The binder covered a largely helical surface of an AcrR family transcriptional regulator from Microbacteriaceae, where nonpolar side chains lay among charged ones. It was a minibinder of 73 residues in three helices. All structures were computed rather than measured, and every effect on binding reflects a computational assessment of the modelled interface.

Target sequence: MHYVTNSATPSTREQRREKTAARLTTASRRLTAERGLSGFTVEELCSEVGVSRRTFFNYFPSKEEAVLGVDEADEGQRLAERFLALGSRGWPAVIDDLVDLAREHVRTDDLGLAERADLHAAIMREPRLLARFLGQTQDRERGLIELVALREGVGTDDPRARTAVHIVFVLLRDASDRILAHGAVEEFDRALTASLDAARAVLAPSPSRKDTP

Starting binder sequence: SDEIEEFDELFSTFSPEELDTVRRYLSFLRKLFKRFFRAQAKENGSGELTPEQQEMLDFMRQLKRILDEAMNR

Predicted complex (target, then binder):
Amino acid sequence: MHYVTNSATPSTREQRREKTAARLTTASRRLTAERGLSGFTVEELCSEVGVSRRTFFNYFPSKEEAVLGVDEADEGQRLAERFLALGSRGWPAVIDDLVDLAREHVRTDDLGLAERADLHAAIMREPRLLARFLGQTQDRERGLIELVALREGVGTDDPRARTAVHIVFVLLRDASDRILAHGAVEEFDRALTASLDAARAVLAPSPSRKDTP
Amino acid sequence: SDEIEEFDELFSTFSPEELDTVRRYLSFLRKLFKRFFRAQAKENGSGELTPEQQEMLDFMRQLKRILDEAMNR
Repeated sequence: MHYVTNSATPSTREQRREKTAARLTTASRRLTAERGLSGFTVEELCSEVGVSRRTFFNYFPSKEEAVLGVDEADEGQRLAERFLALGSRGWPAVIDDLVDLAREHVRTDDLGLAERADLHAAIMREPRLLARFLGQTQDRERGLIELVALREGVGTDDPRARTAVHIVFVLLRDASDRILAHGAVEEFDRALTASLDAARAVLAPSPSRKDTP
Repeated sequence: SDEIEEFDELFSTFSPEELDTVRRYLSFLRKLFKRFFRAQAKENGSGELTPEQQEMLDFMRQLKRILDEAMNR
């Protein structure tokens, strides 16, 4: 337990590993955005970051995986468990609860504008990255539909489960557009709340009707 | 060989649902990159996009064109 430097056992080692993986991902995204995947070698990437080739392969099986980054499987499972624990509370609550999951996920994924641009520029430069990114997105969508269906006691082909997830994705896109259009320092959380409020107003049975949470 | 040709080949293998997903993604990215590039142009005082930035936007227009063609087939 008592190390000369940081003395925290698993968290210090985990923190160092996470920092190294993040540095590899950040450099991979920038190099791919600038040069394409064929424009640099694993050795060049490793030299820039200051790690060995063997260390790179301990984190990622390929440059493609380094660009896309490491998923937090424990984070996803924890969020799913919380969503299920709330229990069935009616279909409008499904949307509110999924929005809350999105807020929590964004709080843990603090990407700056430049790093987001690098990731997406890399994807747009490499068809292989686009294909893999879309597959991951589809897997996440399918997983969320399954999660909603499980909580609400319906089949995964139930149109309400699929529709609820699709609405949330539309809200996420609208929130992103608001941030981009207005140039505000506005946090994603505020933009998402505004999008949800707008959606409820549009879907209400009467234009004059307003619901309070 | 050509990035556009590779994307065209990829799109030819996609379902209509997958193509629509890409279309929405490209629309989002166009807004993101225009915003990012305009901010950089203001910081530099030039008001103009660099050649590399212009190439990215032109490339995205080309991708949208071939994507629209694939969706109409």

Each variant was made from the best design so far and compared with it. Substituted residues always belong to the binder.

## Variant 1: position 26

Proline in place of Leu26 was predicted to weaken binding greatly. The leucine, in the second helix, had rested against target Met124, and the variant could not be placed reliably on the target. Proline lacks a backbone amide hydrogen and probably disturbed the helix.

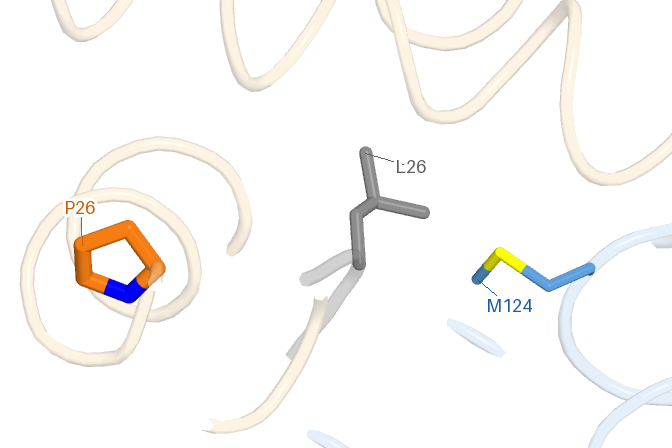
Proline in place of Leu26 near target Met124, overlaid on the earlier pose, with the old side chain gray, the new one orange and target residues blue. The close-ups each come from a single predicted structure, whose polar contacts are dashed; a bond that most other predictions lack is treated as absent in the text.

## Variant 2: position 33

With isoleucine in place of Phe33, predicted binding was much weaker. The ring had reached from the second helix to target Ala117, His120 and Ala121. No dependable pose emerged, perhaps because a shorter, branched side chain could not span that patch.

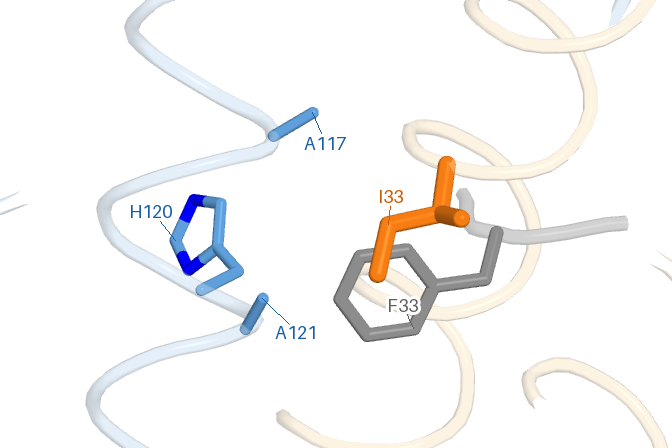
Isoleucine in place of Phe33, with target Ala117, His120 and Ala121.

## Variant 3: position 3

Tyrosine in place of Glu3 was predicted to weaken binding. This first-helix glutamate had only grazed target Arg125, yet the variant's placement was uncertain. Lost charge attraction may have contributed.

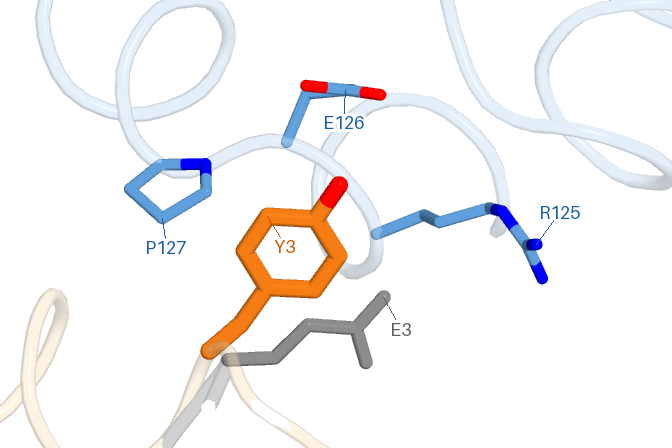
Tyrosine in place of Glu3, with target Arg125, Glu126 and Pro127.

## Variant 4: positions 10 and 24

Phenylalanine in place of Leu10 and lysine in place of Arg24 together weakened predicted binding sharply. Leu10, in the first helix, had touched target Pro127, while Arg24, in the second, lay against the similarly charged target Arg173. The modelled complex was unreliable, and neither substitution could be singled out.

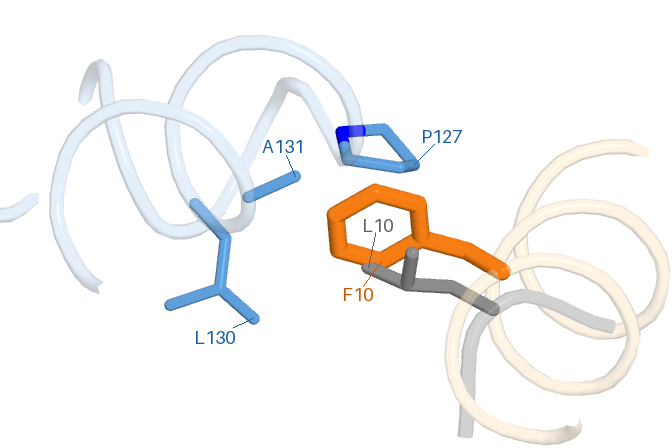
Phenylalanine in place of Leu10, overlaid on the earlier pose, with target Pro127, Leu130 and Ala131.

## Variant 5: positions 6 and 56

Tyrosine in place of Glu6, with glycine in place of Met56, was predicted to weaken binding greatly. Glu6 had brushed target Pro127, and Met56 had rested on target Ala121. No convincing pose was found. Glycine may have cost packing and loosened the third helix, although the tyrosine could also have been responsible.

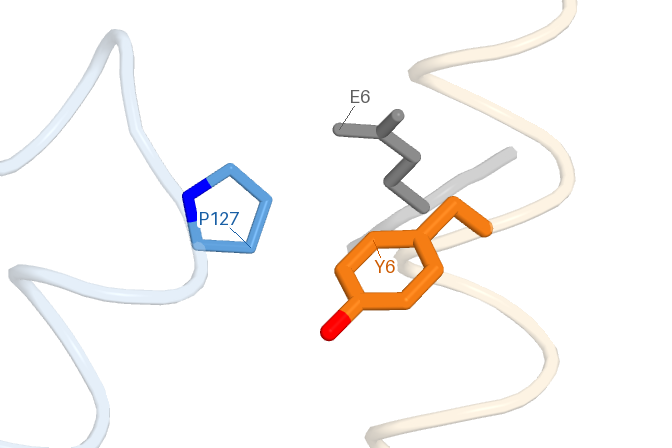
Tyrosine in place of Glu6, overlaid on the earlier pose, with target Pro127.

## Variant 6: position 6

Arginine in place of Glu6 was predicted to strengthen binding and was carried forward. Where the first-helix glutamate had scarcely reached target Pro127, arginine lay against it and formed a salt bridge with target Glu126. That pairing apparently outweighed the nearby positive charge of target Arg128.

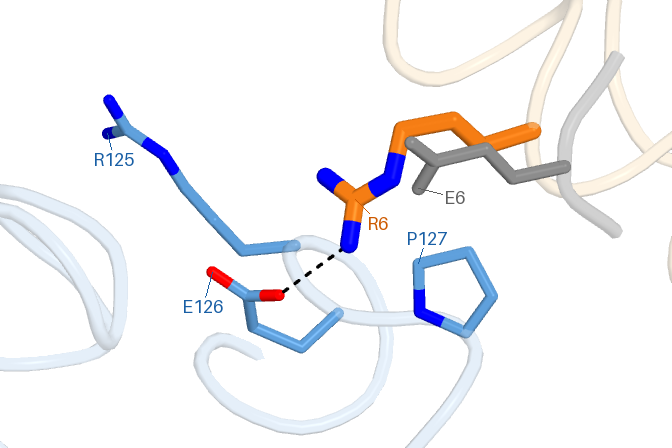
Arginine in place of Glu6, with target Arg125, Glu126 and Pro127.

## Variant 7: position 25

Phenylalanine in place of Tyr25 weakened predicted binding severely. The second-helix tyrosine had nestled among target His120, Ile123, Leu130 and Phe133, hydrogen bonding to the histidine. Removing only its hydroxyl left the pose uncertain, suggesting that this bond helped to position the binder.

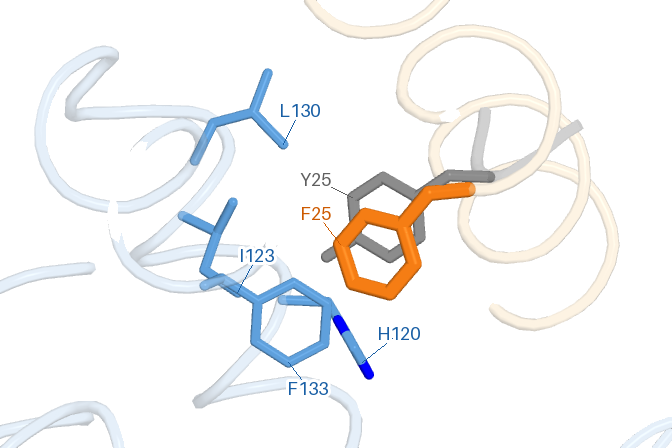
Phenylalanine in place of Tyr25, overlaid on the earlier pose, with target His120, Ile123, Leu130 and Phe133.

## Variant 8: positions 10 and 25

Glutamate in place of Leu10 and lysine in place of Tyr25 were together predicted to weaken binding. The binder adopted a different pose, giving up the tyrosine's contacts and those of Leu10 with target Pro127 and Leu130. Glu10 formed a salt bridge with target Arg132 but approached the like charge of target Asp139. Lys25 paired with target Glu141 and hydrogen bonded to target Gln138. These polar contacts seemingly did not repay the lost nonpolar packing.

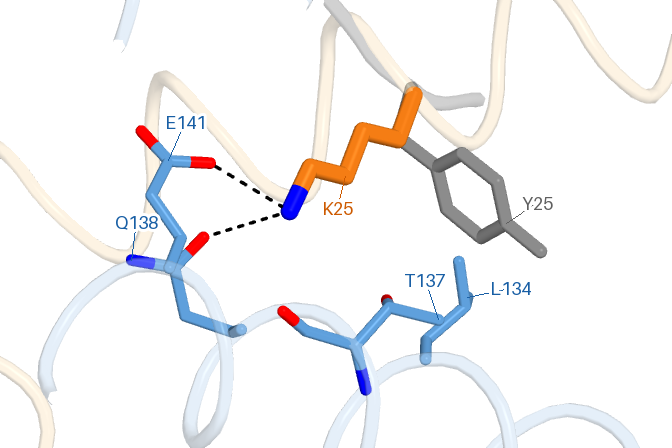
Lysine in place of Tyr25, with the old binder overlaid on the new pose beside target Leu134, Thr137, Gln138 and Glu141.

## Variant 9: positions 32 and 33

With methionine in place of Leu32 and tyrosine in place of Phe33, binding was predicted to weaken. Leu32 had contacted target Arg116, His120 and Leu180, beside the patch covered by Phe33. Without a trustworthy pose, the contacts offered no explanation.

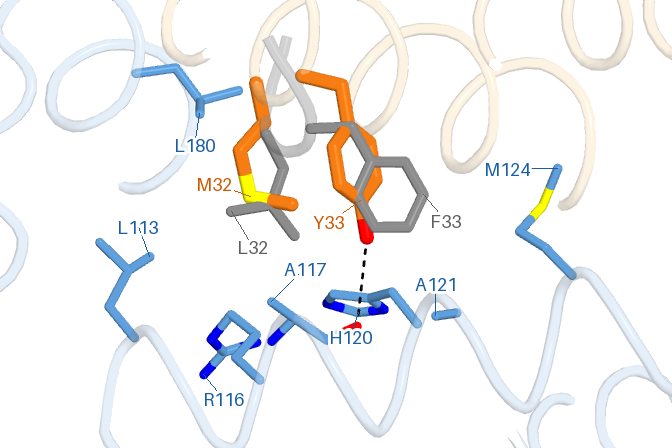
Methionine in place of Leu32 and tyrosine in place of Phe33, with target residues including Arg116, Ala117, His120, Ala121 and Leu180.

## Variant 10: position 26

Aspartate in place of Leu26 was predicted to weaken binding greatly. The variant had no well-defined placement. A charged group that forms helices poorly was probably ill suited to the leucine's site beside nonpolar target Met124.

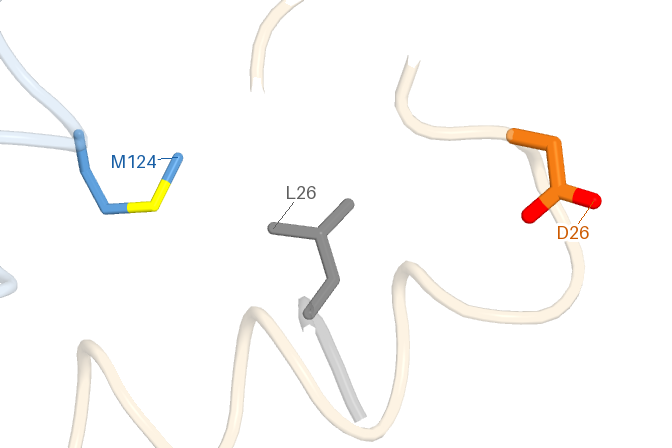
Aspartate in place of Leu26, overlaid on the earlier pose, with target Met124.

## Variant 11: position 28

Tyrosine in place of Phe28 strengthened predicted binding and joined Arg6 in the best design so far. This second-helix ring kept its contact with target Leu180 and also reached target His120, plausibly filling the space between them better. Elsewhere, binder Lys31 gained contact with target Leu180, and binder Arg35 stopped packing against target Gly183.

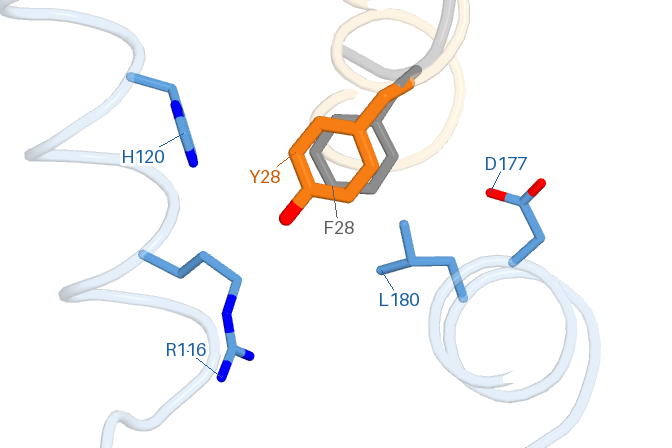
Tyrosine in place of Phe28, with target Arg116, His120, Asp177 and Leu180.

## Variant 12: position 22

Alanine in place of Val22 was predicted to weaken binding. The second-helix valine had lightly touched target Leu130 and Leu134, whereas alanine grazed only Leu134. Binder Leu10, Phe11 and Tyr25 all gained contacts, so the interface changes did not readily explain the result.

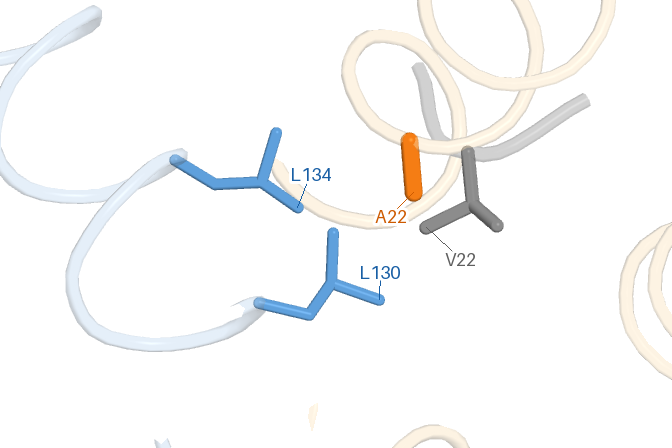
Alanine in place of Val22, with target Leu130 and Leu134.

## Variant 13: position 35

With alanine in place of Arg35, binding was predicted to strengthen, and the substitution was retained. This second-helix position still touched target Leu180 but lost a hydrogen bond to the backbone of target Gly183. Binder Leu10 gained packing against target Ala131, as did binder Lys31 against target Asp177. The small, helix-favoring residue may have let the binder settle more closely.

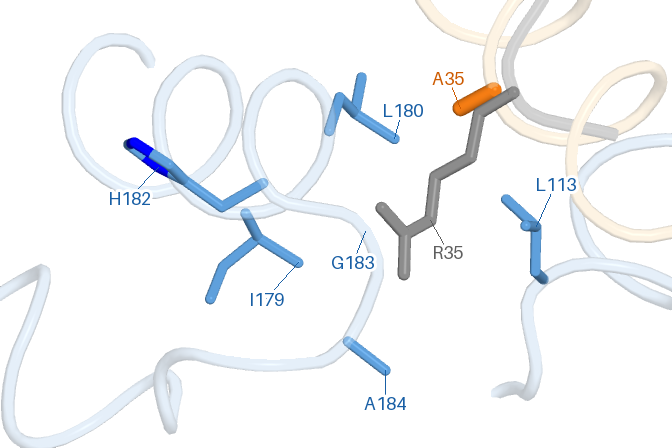
Alanine in place of Arg35, with target residues including Ile179, Leu180 and Gly183.

## Variant 14: position 26

Isoleucine in place of Leu26 weakened predicted binding. Leucine had just reached target Met124, but isoleucine made no consistent target contact, and binder Lys31 lost its packing against target Asp177. Like proline and aspartate, isoleucine suits helices less well than leucine, so this position may have mattered partly for the binder's own structure.

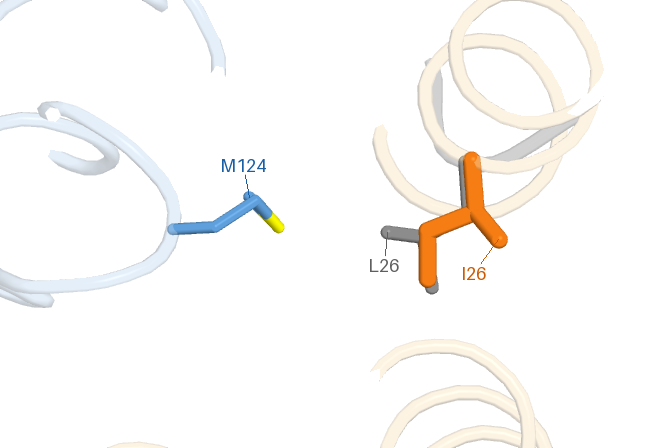
Isoleucine in place of Leu26, with target Met124.

## Variant 15: positions 21 and 29

Leucine in place of Thr21 and alanine in place of Leu29 were together predicted to strengthen binding, and both second-helix substitutions were kept. Position 21 exchanged a glancing contact with target Leu134 for packing against target Gln138, while position 29 gave up target His120 and Met124. Binder Phe33 now reached that methionine, and binder Phe14 lost contact with target Leu134. Longer reach at one site or freed space at the other may have helped, but neither was tested alone.

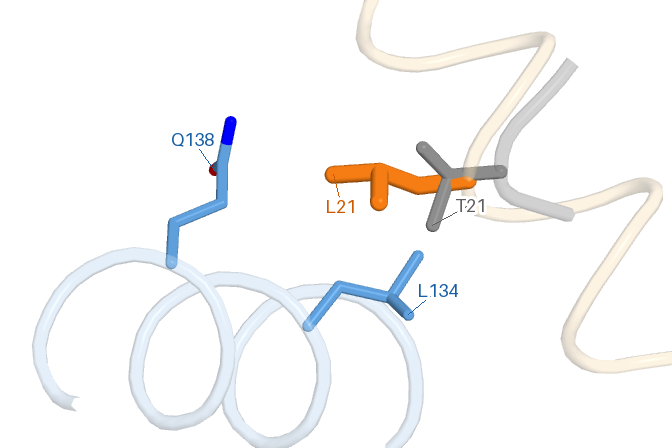
Leucine in place of Thr21, with target Leu134 and Gln138.

## Variant 16: position 32

Phenylalanine in place of Leu32 left predicted binding essentially unchanged and was not adopted. The ring kept the leucine's contacts and added target Leu113 and Ala117. Packing was lost between binder Glu3 and target Arg125 and between binder Phe33 and target Met124, possibly cancelling the gain.

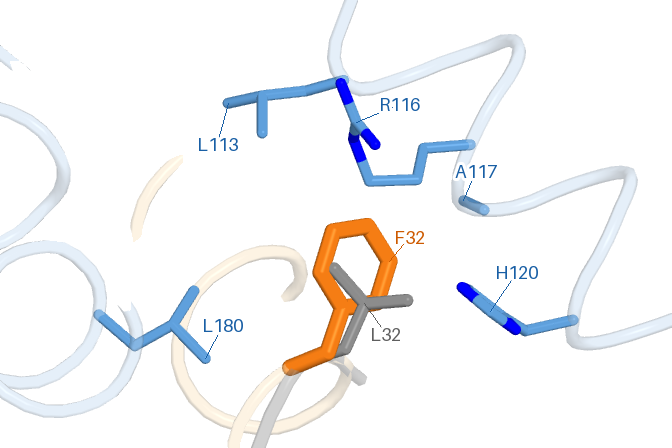
Phenylalanine in place of Leu32, with target Leu113, Arg116, Ala117, His120 and Leu180.

## The resulting design

Variant 15 was the best overall, with a confidently modelled interface and much stronger predicted binding than the starting design. Its substituted residues were Arg6, Leu21, Tyr28, Ala29 and Ala35.

Final binder sequence: SDEIERFDELFSTFSPEELDLVRRYLSYARKLFKAFFRAQAKENGSGELTPEQQEMLDFMRQLKRILDEAMNR

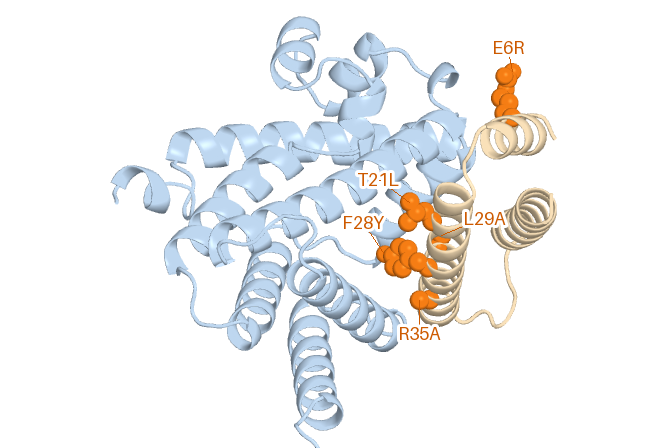
The final complex, with the target pale blue, the binder pale orange and side chains that differ from the start as orange spheres.

The predictions favored an interface built on aromatic and nonpolar side chains of the binder's second helix. These included tyrosine at 25 to hydrogen bond with target His120, tyrosine at 28 and leucine or phenylalanine at 32 across target His120 and Leu180, and phenylalanine at 33 over target Ala117 and Ala121. Leucine was preferred at 26, valine over alanine at 22, and alanine over arginine at 35, while Leu21 and Ala29 were supported only as a pair. Binder Phe7, Phe36 and Phe59 added nonpolar contacts but were never varied.

Around this core, the predictions favored complementary charges, with binder Glu3 near target Arg125 and arginine at 6, although its salt bridge to target Glu126 was absent from the final model. Binder Lys31, also unvaried, paired with target Asp177. The predictions disfavored proline, aspartate or isoleucine at 26, isoleucine at 33, removal of the hydroxyl at 25, and charged residues at 10 and 25 together.